Fitting a nanobody to a carrier domain

The chemical problem at this site was how to cover a mixed surface. The target, a carrier domain-containing protein from Gammaproteobacteria, presented helical leucines among serines and glutamines, flanked by loops carrying charged side chains and exposed backbone. Burying nonpolar groups generally pays, but each polar group stripped of water costs something unless it finds a new partner.

Target sequence: MDHTLLEQQLKQLLIRECDKEDDIDWQSIADDEPLFGPKSRIQMDSLDALQVSLALQQHYGVRIEGAKDGRRILNTIATIAAYIRQAQ

Starting nanobody (VHH, 118 residues): EVQLVESGGGVVQPGRSLRLSCAASGFLDEDDVDHWVRQAPGKGLEWIGNINTGGNTKYNPSLKSLVTISRDDSTNTLYLQMNSLRAEDTAIYYCIRVNVAPGITIYWGKGTLVTVSS

Folding the sequences together gives this model.
């Protein structure tokens, strides 16, 4: 499996699921940039966080619950990809 | 640690109304947003709406005329009022508390089953 394909798929999925396709070029998203918080240029909100969690469950069969998993897993594209690879 | 427990589900006839409750055991932070979602049998999860700590609500446009979300801060209880229930409203209903400000936290309720059947 291509080492970068998952990250590319995740960027496209997140932009599409959060309805940001017209605002952000998915190719411009760095794997290690934050998706949430004051340092994030993407600035995903509460609904975005929920929608990302639902999409990850739907498409990859992974669950994100509680404070530890949300913070660790949803921080960047890289951390999401690592979590998915570990679960498969 | 936040625990969310939904209640008020059950069997109800089409055309009736039902109010679901979600009791929270944790502290409500000023940046928390509470959501209702549902999952019908064999279907994906559908977002219903949310409410912030200021009481501002947002709704799924397809459901906006049928549902009302509210919260009683004195009892830390979230409500979902559903009107004119139809068979397609049969689902497990979840409350979810999300906060992205101090980090990313997502707390799921256990779910409560609503069956709309004559």
């Amino acid at each position: 499996m291509d080492h970068t394909l998952l990250e590319q798929q995740l960027k496209q999925l997140l932009i599409r699921e959060c309805d940001k396709e017209d605002d952000i070029d998915w190719q411009s998203i760095a794997d290690d940039e934050p998706l949430f918080g004051p340092k994030s240029r993407i600035q995903m909100d509460s609904l975005d966080a929920l929608q990302v969690s639902l999409a990850l469950q739907q498409h990859y069969g992974v669950r994100i619950e509680g404070a530890k998993d949300g913070r660790r897993i949803l921080n960047t594209i890289a951390t999401i990809a690592a979590y998915i690879r570990q679960a498969q | 640690e936040v625990q969310l427990v939904e209640s008020g589900g059950g069997v109800v006839q089409p055309g009736r109304s039902l109010r679901l409750s979600c009791a929270a055991s944790g502290f409500l932070d000023e940046d928390d947003v509470d959501h209702w979602v549902r999952q019908a049998p064999g279907k994906g999860l559908e977002w219903i709406g949310n409410i912030n700590t200021g009481g501002n609500t947002k709704y799924n446009p397809s459901l906006k005329s049928l549902v009302t979300i509210s919260r009683d801060d004195s009892t830390n209880t979230l409500y979902l009022q559903m009107n004119s229930l139809r068979a397609e409203d049969t689902a497990i209903y979840y409350c979810i508390r999300v906060n992205v400000a101090p980090g990313i936290t997502i707390y799921w309720g256990k779910g409560t089953l609503v069956t709309v059947s004559s």

All structures and binding effects here were predicted by computer, and none was measured in a laboratory. Residues are numbered sequentially along each chain, without an antibody numbering scheme. Every mutation was in the binder, and each candidate was built on and compared with the best design so far, the incumbent.

The first candidate carried I104→V in CDR3. The isoleucine lay against target F36, G70, R71 and L74, and its backbone hydrogen-bonded to that of R71. This variant was predicted to be a stronger binder than the start and became the incumbent. Valine gave up the packing against R71 but kept the other contacts, including the backbone bond. A side chain one carbon smaller may have sat more comfortably where the two backbones met.

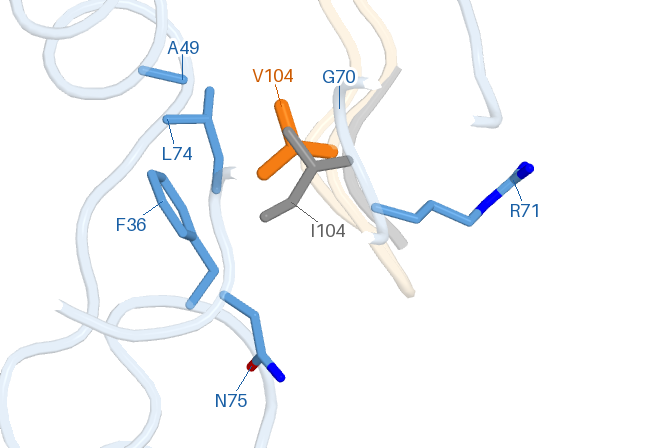
I104→V, with the old side chain in gray, the new one in orange and target residues including F36, G70, R71 and L74 in blue. Dashes in these pictures mark polar contacts in a single prediction; the text follows the consensus of the predictions, so the two can differ.

V100→I changed a CDR3 valine that rested on target loop residues F36 and D45. In the model, this candidate engaged the target about as strongly as the incumbent did, so valine stayed. Isoleucine also reached target S46, which suggested that there was room for the extra carbon but little reward for it.

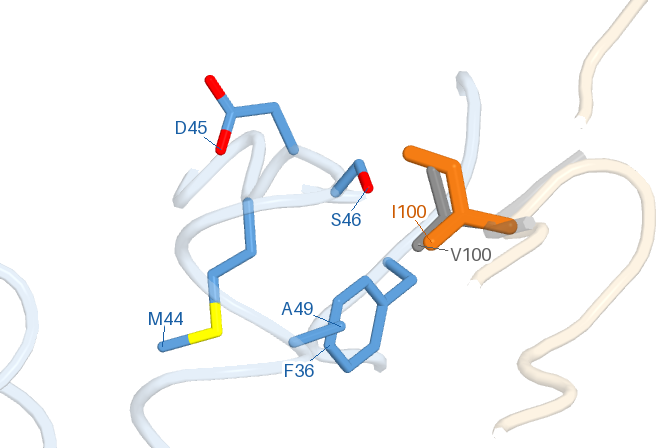
V100→I beside target F36, D45 and S46.

The next candidate combined K58→L in CDR2 with I96→L and I106→Q in CDR3. K58 had no steady partner, I96 touched target L50, and I106 was bonded backbone to backbone with target G66. The prediction was that binding would probably be unchanged, and the set was not kept. L58 grazed target L47 and L96 still met target L50, while Q106 hydrogen-bonded to target S53 and, through its main chain, to the backbone of A67. Other contacts shifted too, so gains and losses may have cancelled.

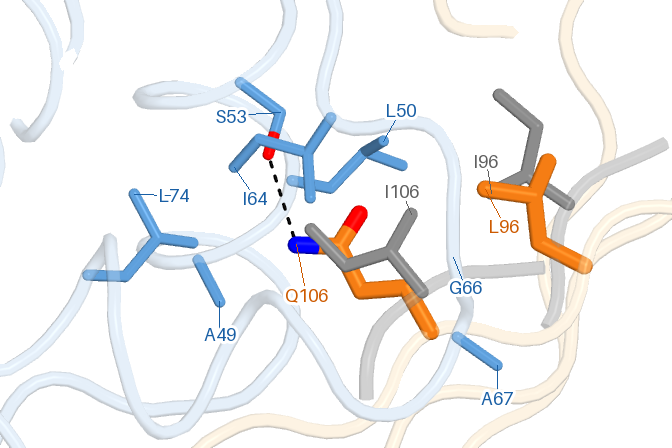
I106→Q and I96→L among target L50, S53, G66 and A67.

In CDR1, H35→F replaced a histidine that hydrogen-bonded to target S46 and leaned on target L47 and L50. Computationally, this binder compared favorably with the incumbent and took its place. Phenylalanine lost the hydrogen bond but packed against S46, L47 and L50, and binder framework residues V37 and W47 now met target L50 as well. A larger, nonpolar ring probably suited these helical leucines well enough to outweigh the lost bond.

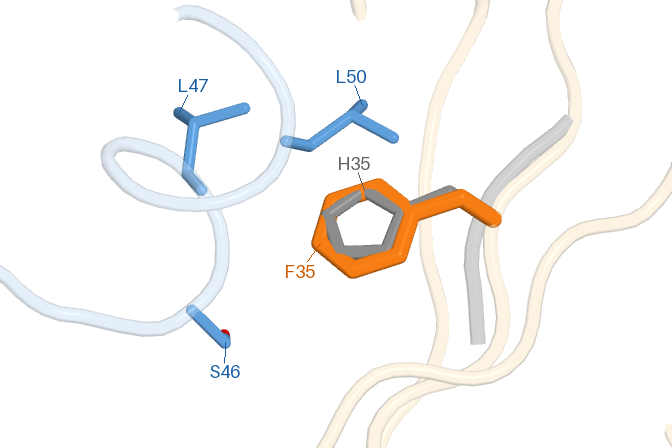
H35→F against target S46, L47 and L50.

With V104 and F35 in place, Y107→N altered a CDR3 tyrosine lying against target G66. It seemed to leave predicted affinity where it was, and tyrosine was retained. Asparagine only brushed G66, while new hydrogen bonds ran from binder E1 to the backbone of target A67 and from the backbone of binder P102 to target R71. Either the ring contributed little or those bonds made up for it.

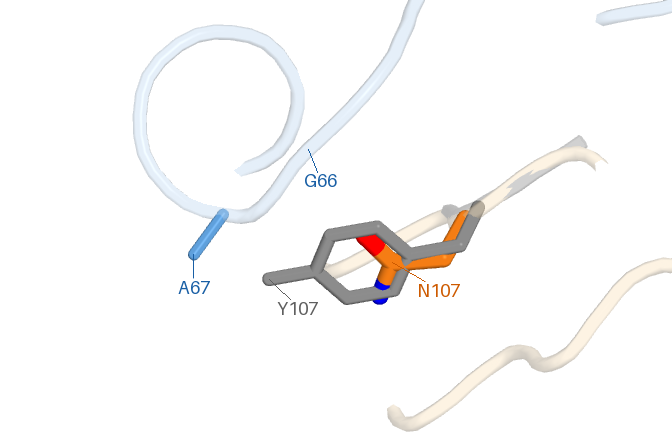
Y107→N next to target G66 and A67.

I96→V, V98→T and V100→T came together in CDR3. In the incumbent, I96 touched target L50, V98 touched target S46, and V100 touched target F36, D45 and S46. With these mutations, modelled binding appeared diminished, and they were dropped. Most contacts survived, though T100 no longer reached D45. Trimming one side chain and exchanging methyls for hydroxyls on the others plausibly weakened the nonpolar packing, but no single mutation could be blamed.

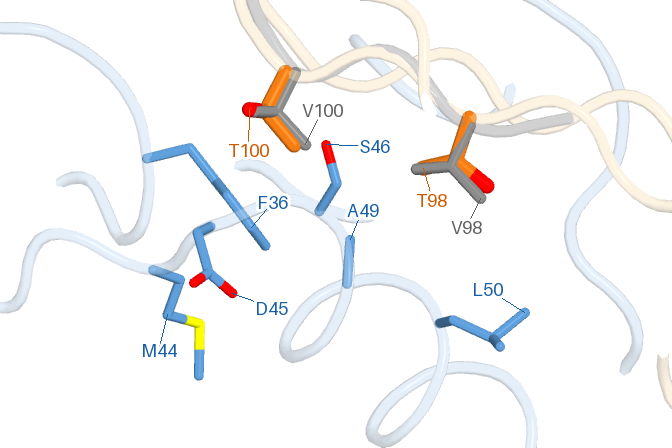
V100→T and V98→T near target F36, D45, S46 and L50.

F35→M put a flexible chain in place of the ring covering target S46, L47 and L50. This variant was predicted to be a much weaker binder than the incumbent. Methionine reached S46 and L50 but missed L47, and a new bond from the backbone of binder P102 to target R71 did not rescue it. Being hydrophobic was apparently not enough here without the ring's breadth and rigidity.

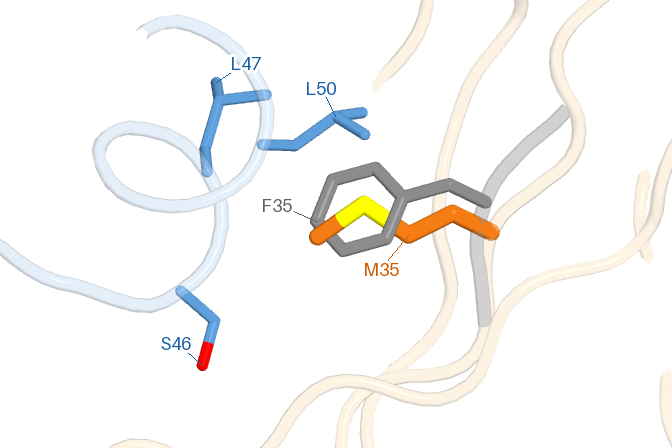
F35→M with target S46, L47 and L50.

Y107→F removed the hydroxyl from the tyrosine resting on target G66. The candidate was computed to engage the target about as strongly as the incumbent did and was not adopted. Phenylalanine made the same contact, so the hydroxyl looked dispensable.

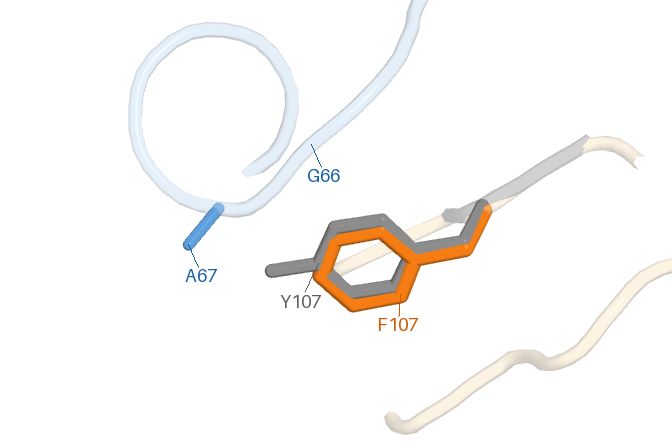
Y107→F beside target G66 and A67.

F35→P placed proline where the phenylalanine spanned target S46, L47 and L50. By the prediction, binding would probably be severely compromised. Proline touched only L50, and binder V37 lost its hold on that leucine. The lost coverage was a likely cause, and proline, which lacks a backbone NH, may also have disturbed the local strand.

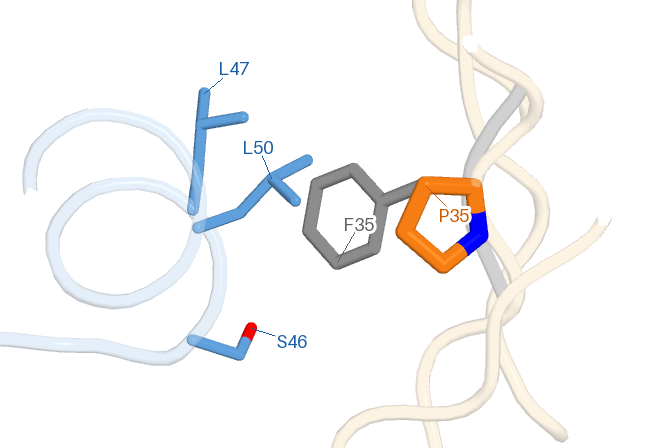
P at binder position 35 (F35→P) facing target S46, L47 and L50.

I106→L moved the side-chain branch of the residue whose backbone paired with that of target G66. Computationally, this binder bound comparably to the incumbent, which stayed. The G66 bond persisted, and the backbone of binder P102 gained one to target R71. A contact made through the main chain could reasonably be indifferent to such a swap.

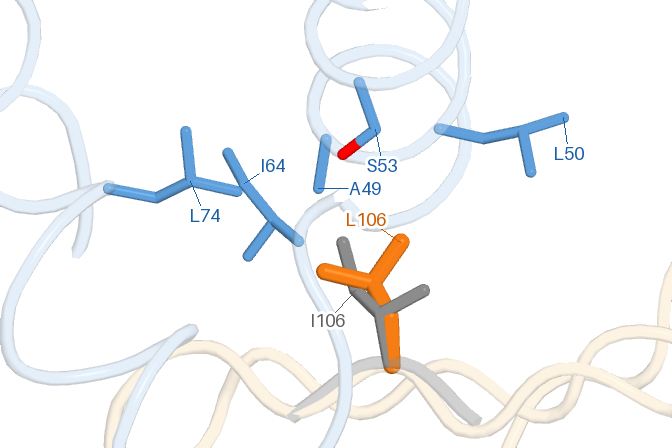
I106→L near target L50, S53 and I64.

Another candidate joined F35→D, V104→Y and Y107→R. F35 had covered target S46, L47 and L50, V104 had packed against target F36, G70 and L74, and Y107 had touched target G66. Together the mutations seemed to leave predicted affinity far lower. D35 retained only target L50, and binder V37, W47 and K58 lost contacts with the helical leucines. Y104 kept target F36 and the R71 backbone bond and hydrogen-bonded to the backbone of target M44, while R107 skimmed target G66 and A67. A charge beside the leucines was a plausible culprit, though the effects could not be separated.

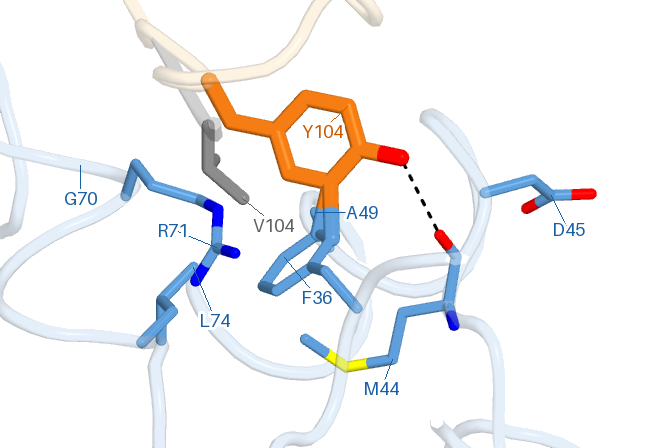
V104→Y among target F36, M44, G70, R71 and L74.

N50→Y enlarged a CDR2 asparagine that only grazed target L47. In its presence, predicted binding appeared unaffected, and the incumbent stood. Tyrosine found no steady partner, binder W47 lost target L50, and binder K58 lost target L47, hinting that those particular contacts mattered little.

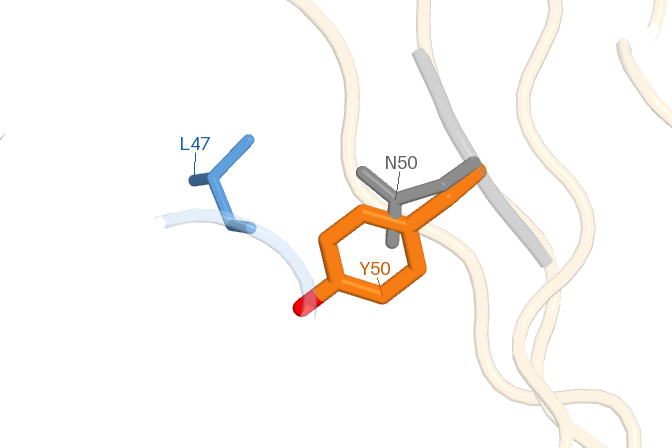
Binder N50→Y with target L47.

F35→L, V100→Q and I106→Q were then made together. They changed, respectively, the ring over target S46, L47 and L50, the valine on target F36, D45 and S46, and the residue bonded to the backbone of target G66. This variant was expected to be a far weaker binder than the incumbent. It could not be placed reliably on the target, so there were no contacts to explain the result or divide the blame.

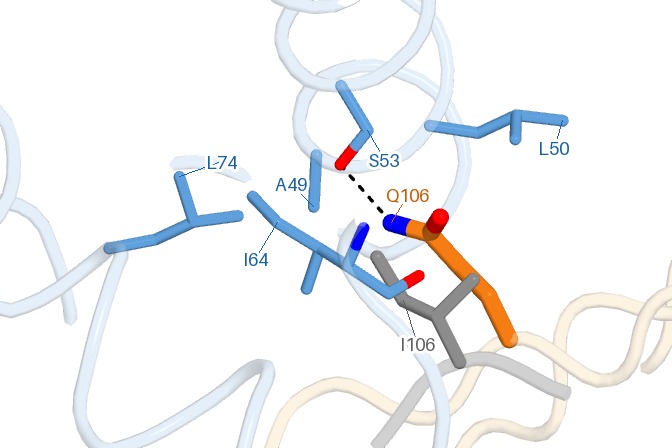
I106→Q shown with target L50, S53 and I64.

F35→E set a carboxylate in place of the ring against target S46, L47 and L50. In the model, it engaged the target far less strongly than the incumbent did. Glutamate held only L50, while binder V37 and K58 lost target L50 and L47 respectively. Besides covering less of the helix, it probably paid to shed water beside leucines that offered its charge no partner.

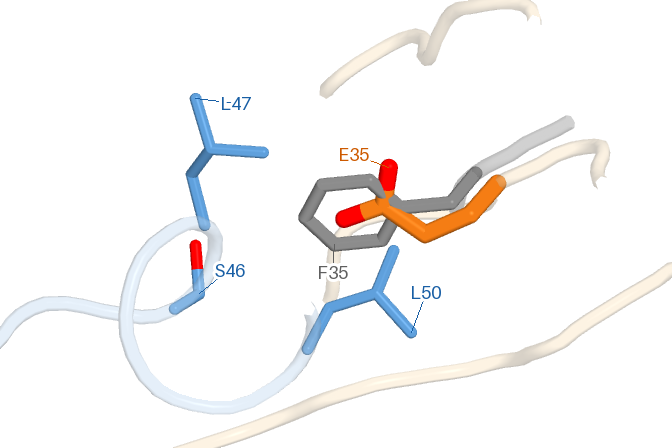
F35→E alongside target S46, L47 and L50.

Y107→W offered a larger ring where tyrosine met target G66. The calculation indicated that binding would probably stay about the same, and tyrosine remained. Tryptophan still touched only G66. With asparagine, phenylalanine and tryptophan all tolerated, this side chain seemed to matter little.

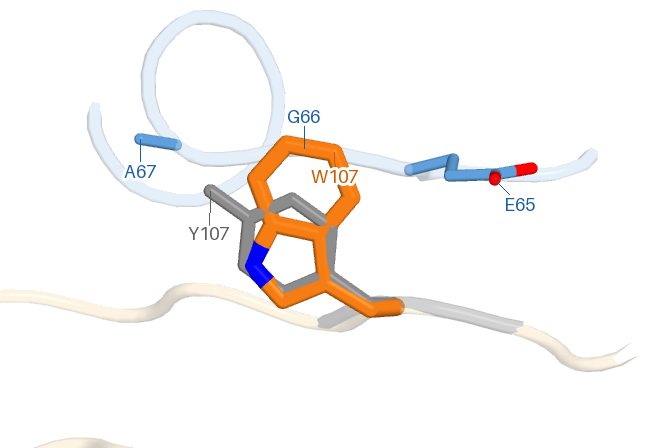
Y107→W by target E65, G66 and A67.

V104→D introduced a charge where valine nestled against target F36, G70 and L74 and bonded to the backbone of R71. Computationally, this binder compared very unfavorably with the incumbent. No trustworthy bound arrangement emerged, so contacts could not explain the loss, although burying aspartate near phenylalanine and leucine would be expected to be costly.

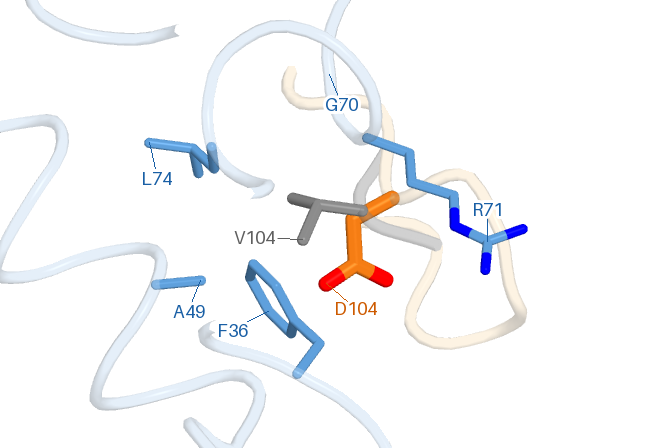
V104→D shown with target F36, G70, R71 and L74.

N52→D changed a CDR2 asparagine with no lasting target contact. It seemed to leave computed affinity where it was and was not carried forward. Aspartate made no steady contact either, so its charge presumably stayed clear of the interface.

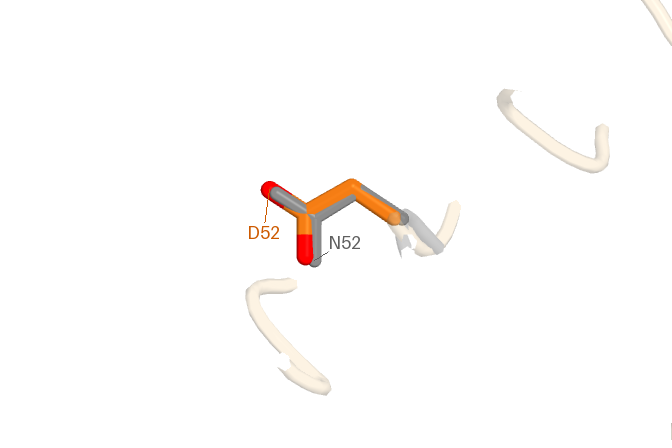
N52→D, with no target residue near enough to be drawn.

N50→Y, V104→G and I106→L formed the next candidate. Binder N50 had brushed target L47, V104 had packed against target F36, G70 and L74 while bonding to R71, and I106 had bonded to target G66. With all three present, predicted binding appeared enhanced, and this became the incumbent.

Y50 had no steady contact. G104 gave up the side-chain packing but made backbone bonds with the main chain of both target G70 and R71, and L106 kept its G66 bond while settling against target L50 and I64. Binder V98 gained target L50, the backbone of binder V100 bonded to target R71, and binder W47 traded target L50 for Q51, while binder K58 and T105 lost packing contacts. Glycine may have let CDR3 lie closer to the target loop, bringing the leucine into play. However, although N50→Y and I106→L had each been neutral alone, V104→G was never isolated, so the credit belonged to the combination.

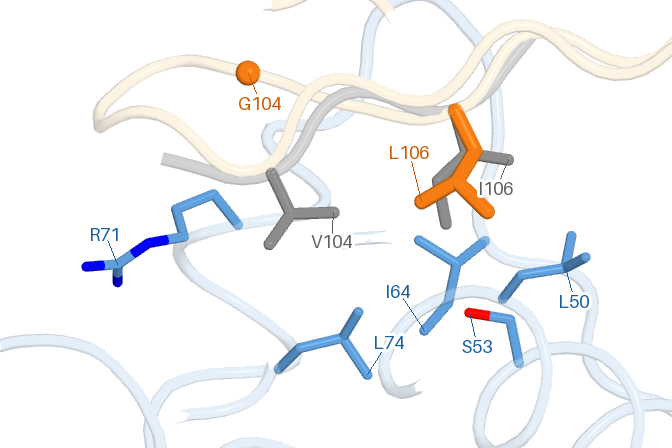
V104→G and I106→L near target L50, I64, R71 and L74, with the old binder laid onto the new pose.

On that background came F35→H, T105→S and L106→I. F35 covered target S46, L47 and L50, T105 in CDR3 hydrogen-bonded to the backbone of target G66, K68 and G70, and L106 lay on target L50 and I64. This variant was predicted to be a weaker binder than the incumbent and was set aside. H35 kept the ring's contacts and regained the S46 hydrogen bond, but S105 only skimmed target G66, D69 and G70, and I106 kept just its backbone bond. Binder V37, W47 and V100 also lost contacts. Looser fits at both helix and loop may have contributed.

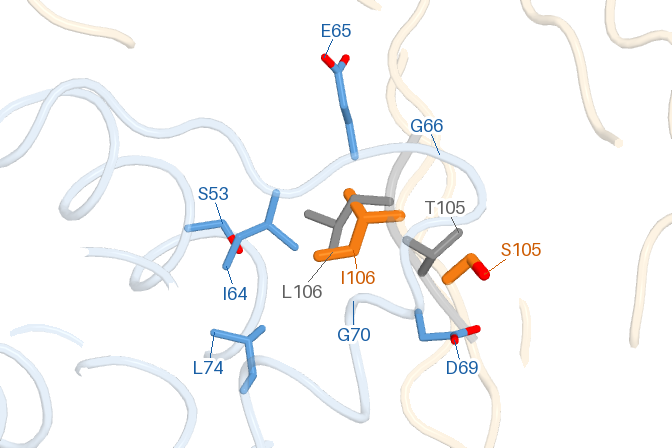
L106→I and T105→S near target I64, G66, D69 and G70.

The best design overall therefore carried H35→F, N50→Y, I104→G and I106→L. It was predicted to bind far better than the start, with a confidently modelled interface.

Final sequence: EVQLVESGGGVVQPGRSLRLSCAASGFLDEDDVDFWVRQAPGKGLEWIGYINTGGNTKYNPSLKSLVTISRDDSTNTLYLQMNSLRAEDTAIYYCIRVNVAPGGTLYWGKGTLVTVSS

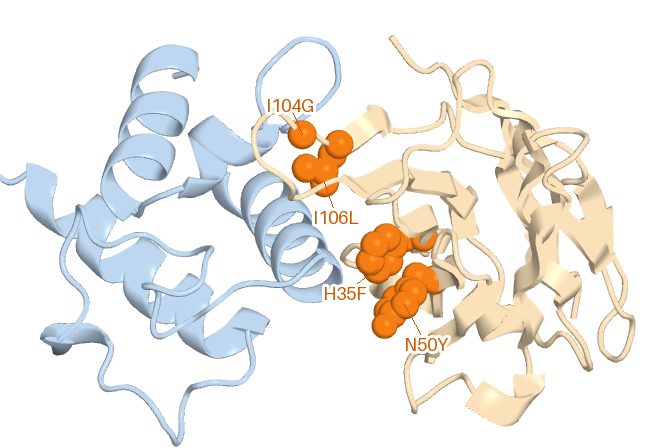
The whole final complex, with the target in pale blue, the binder in pale orange and the side chains that differ from the start as orange spheres.

The predictions favored a nonpolar cover over the target helix bearing S46, L47, L50 and L54. Phenylalanine was the best residue tried at binder position 35, ahead of histidine and far ahead of methionine, proline and glutamate. Around it, binder V33, I96, V98 and V100 and framework residues V37, L45, W47 and W108 completed the packing. Isoleucine served as well as valine at 100, whereas making 96, 98 and 100 collectively smaller or more polar was disfavored.

Along target G66 to R71, the predictions favored hydrogen bonds to the target backbone from binder positions 104 to 106. That meant a small, uncharged residue at 104, with the best arrangement combining glycine there, threonine at 105 and leucine at 106 reaching target L50 and I64. Binder positions 50, 52 and 107 tolerated the single mutations tried. The changes to avoid, by these predictions, were losing the aromatic ring at 35 and placing an acidic side chain at either 35 or 104.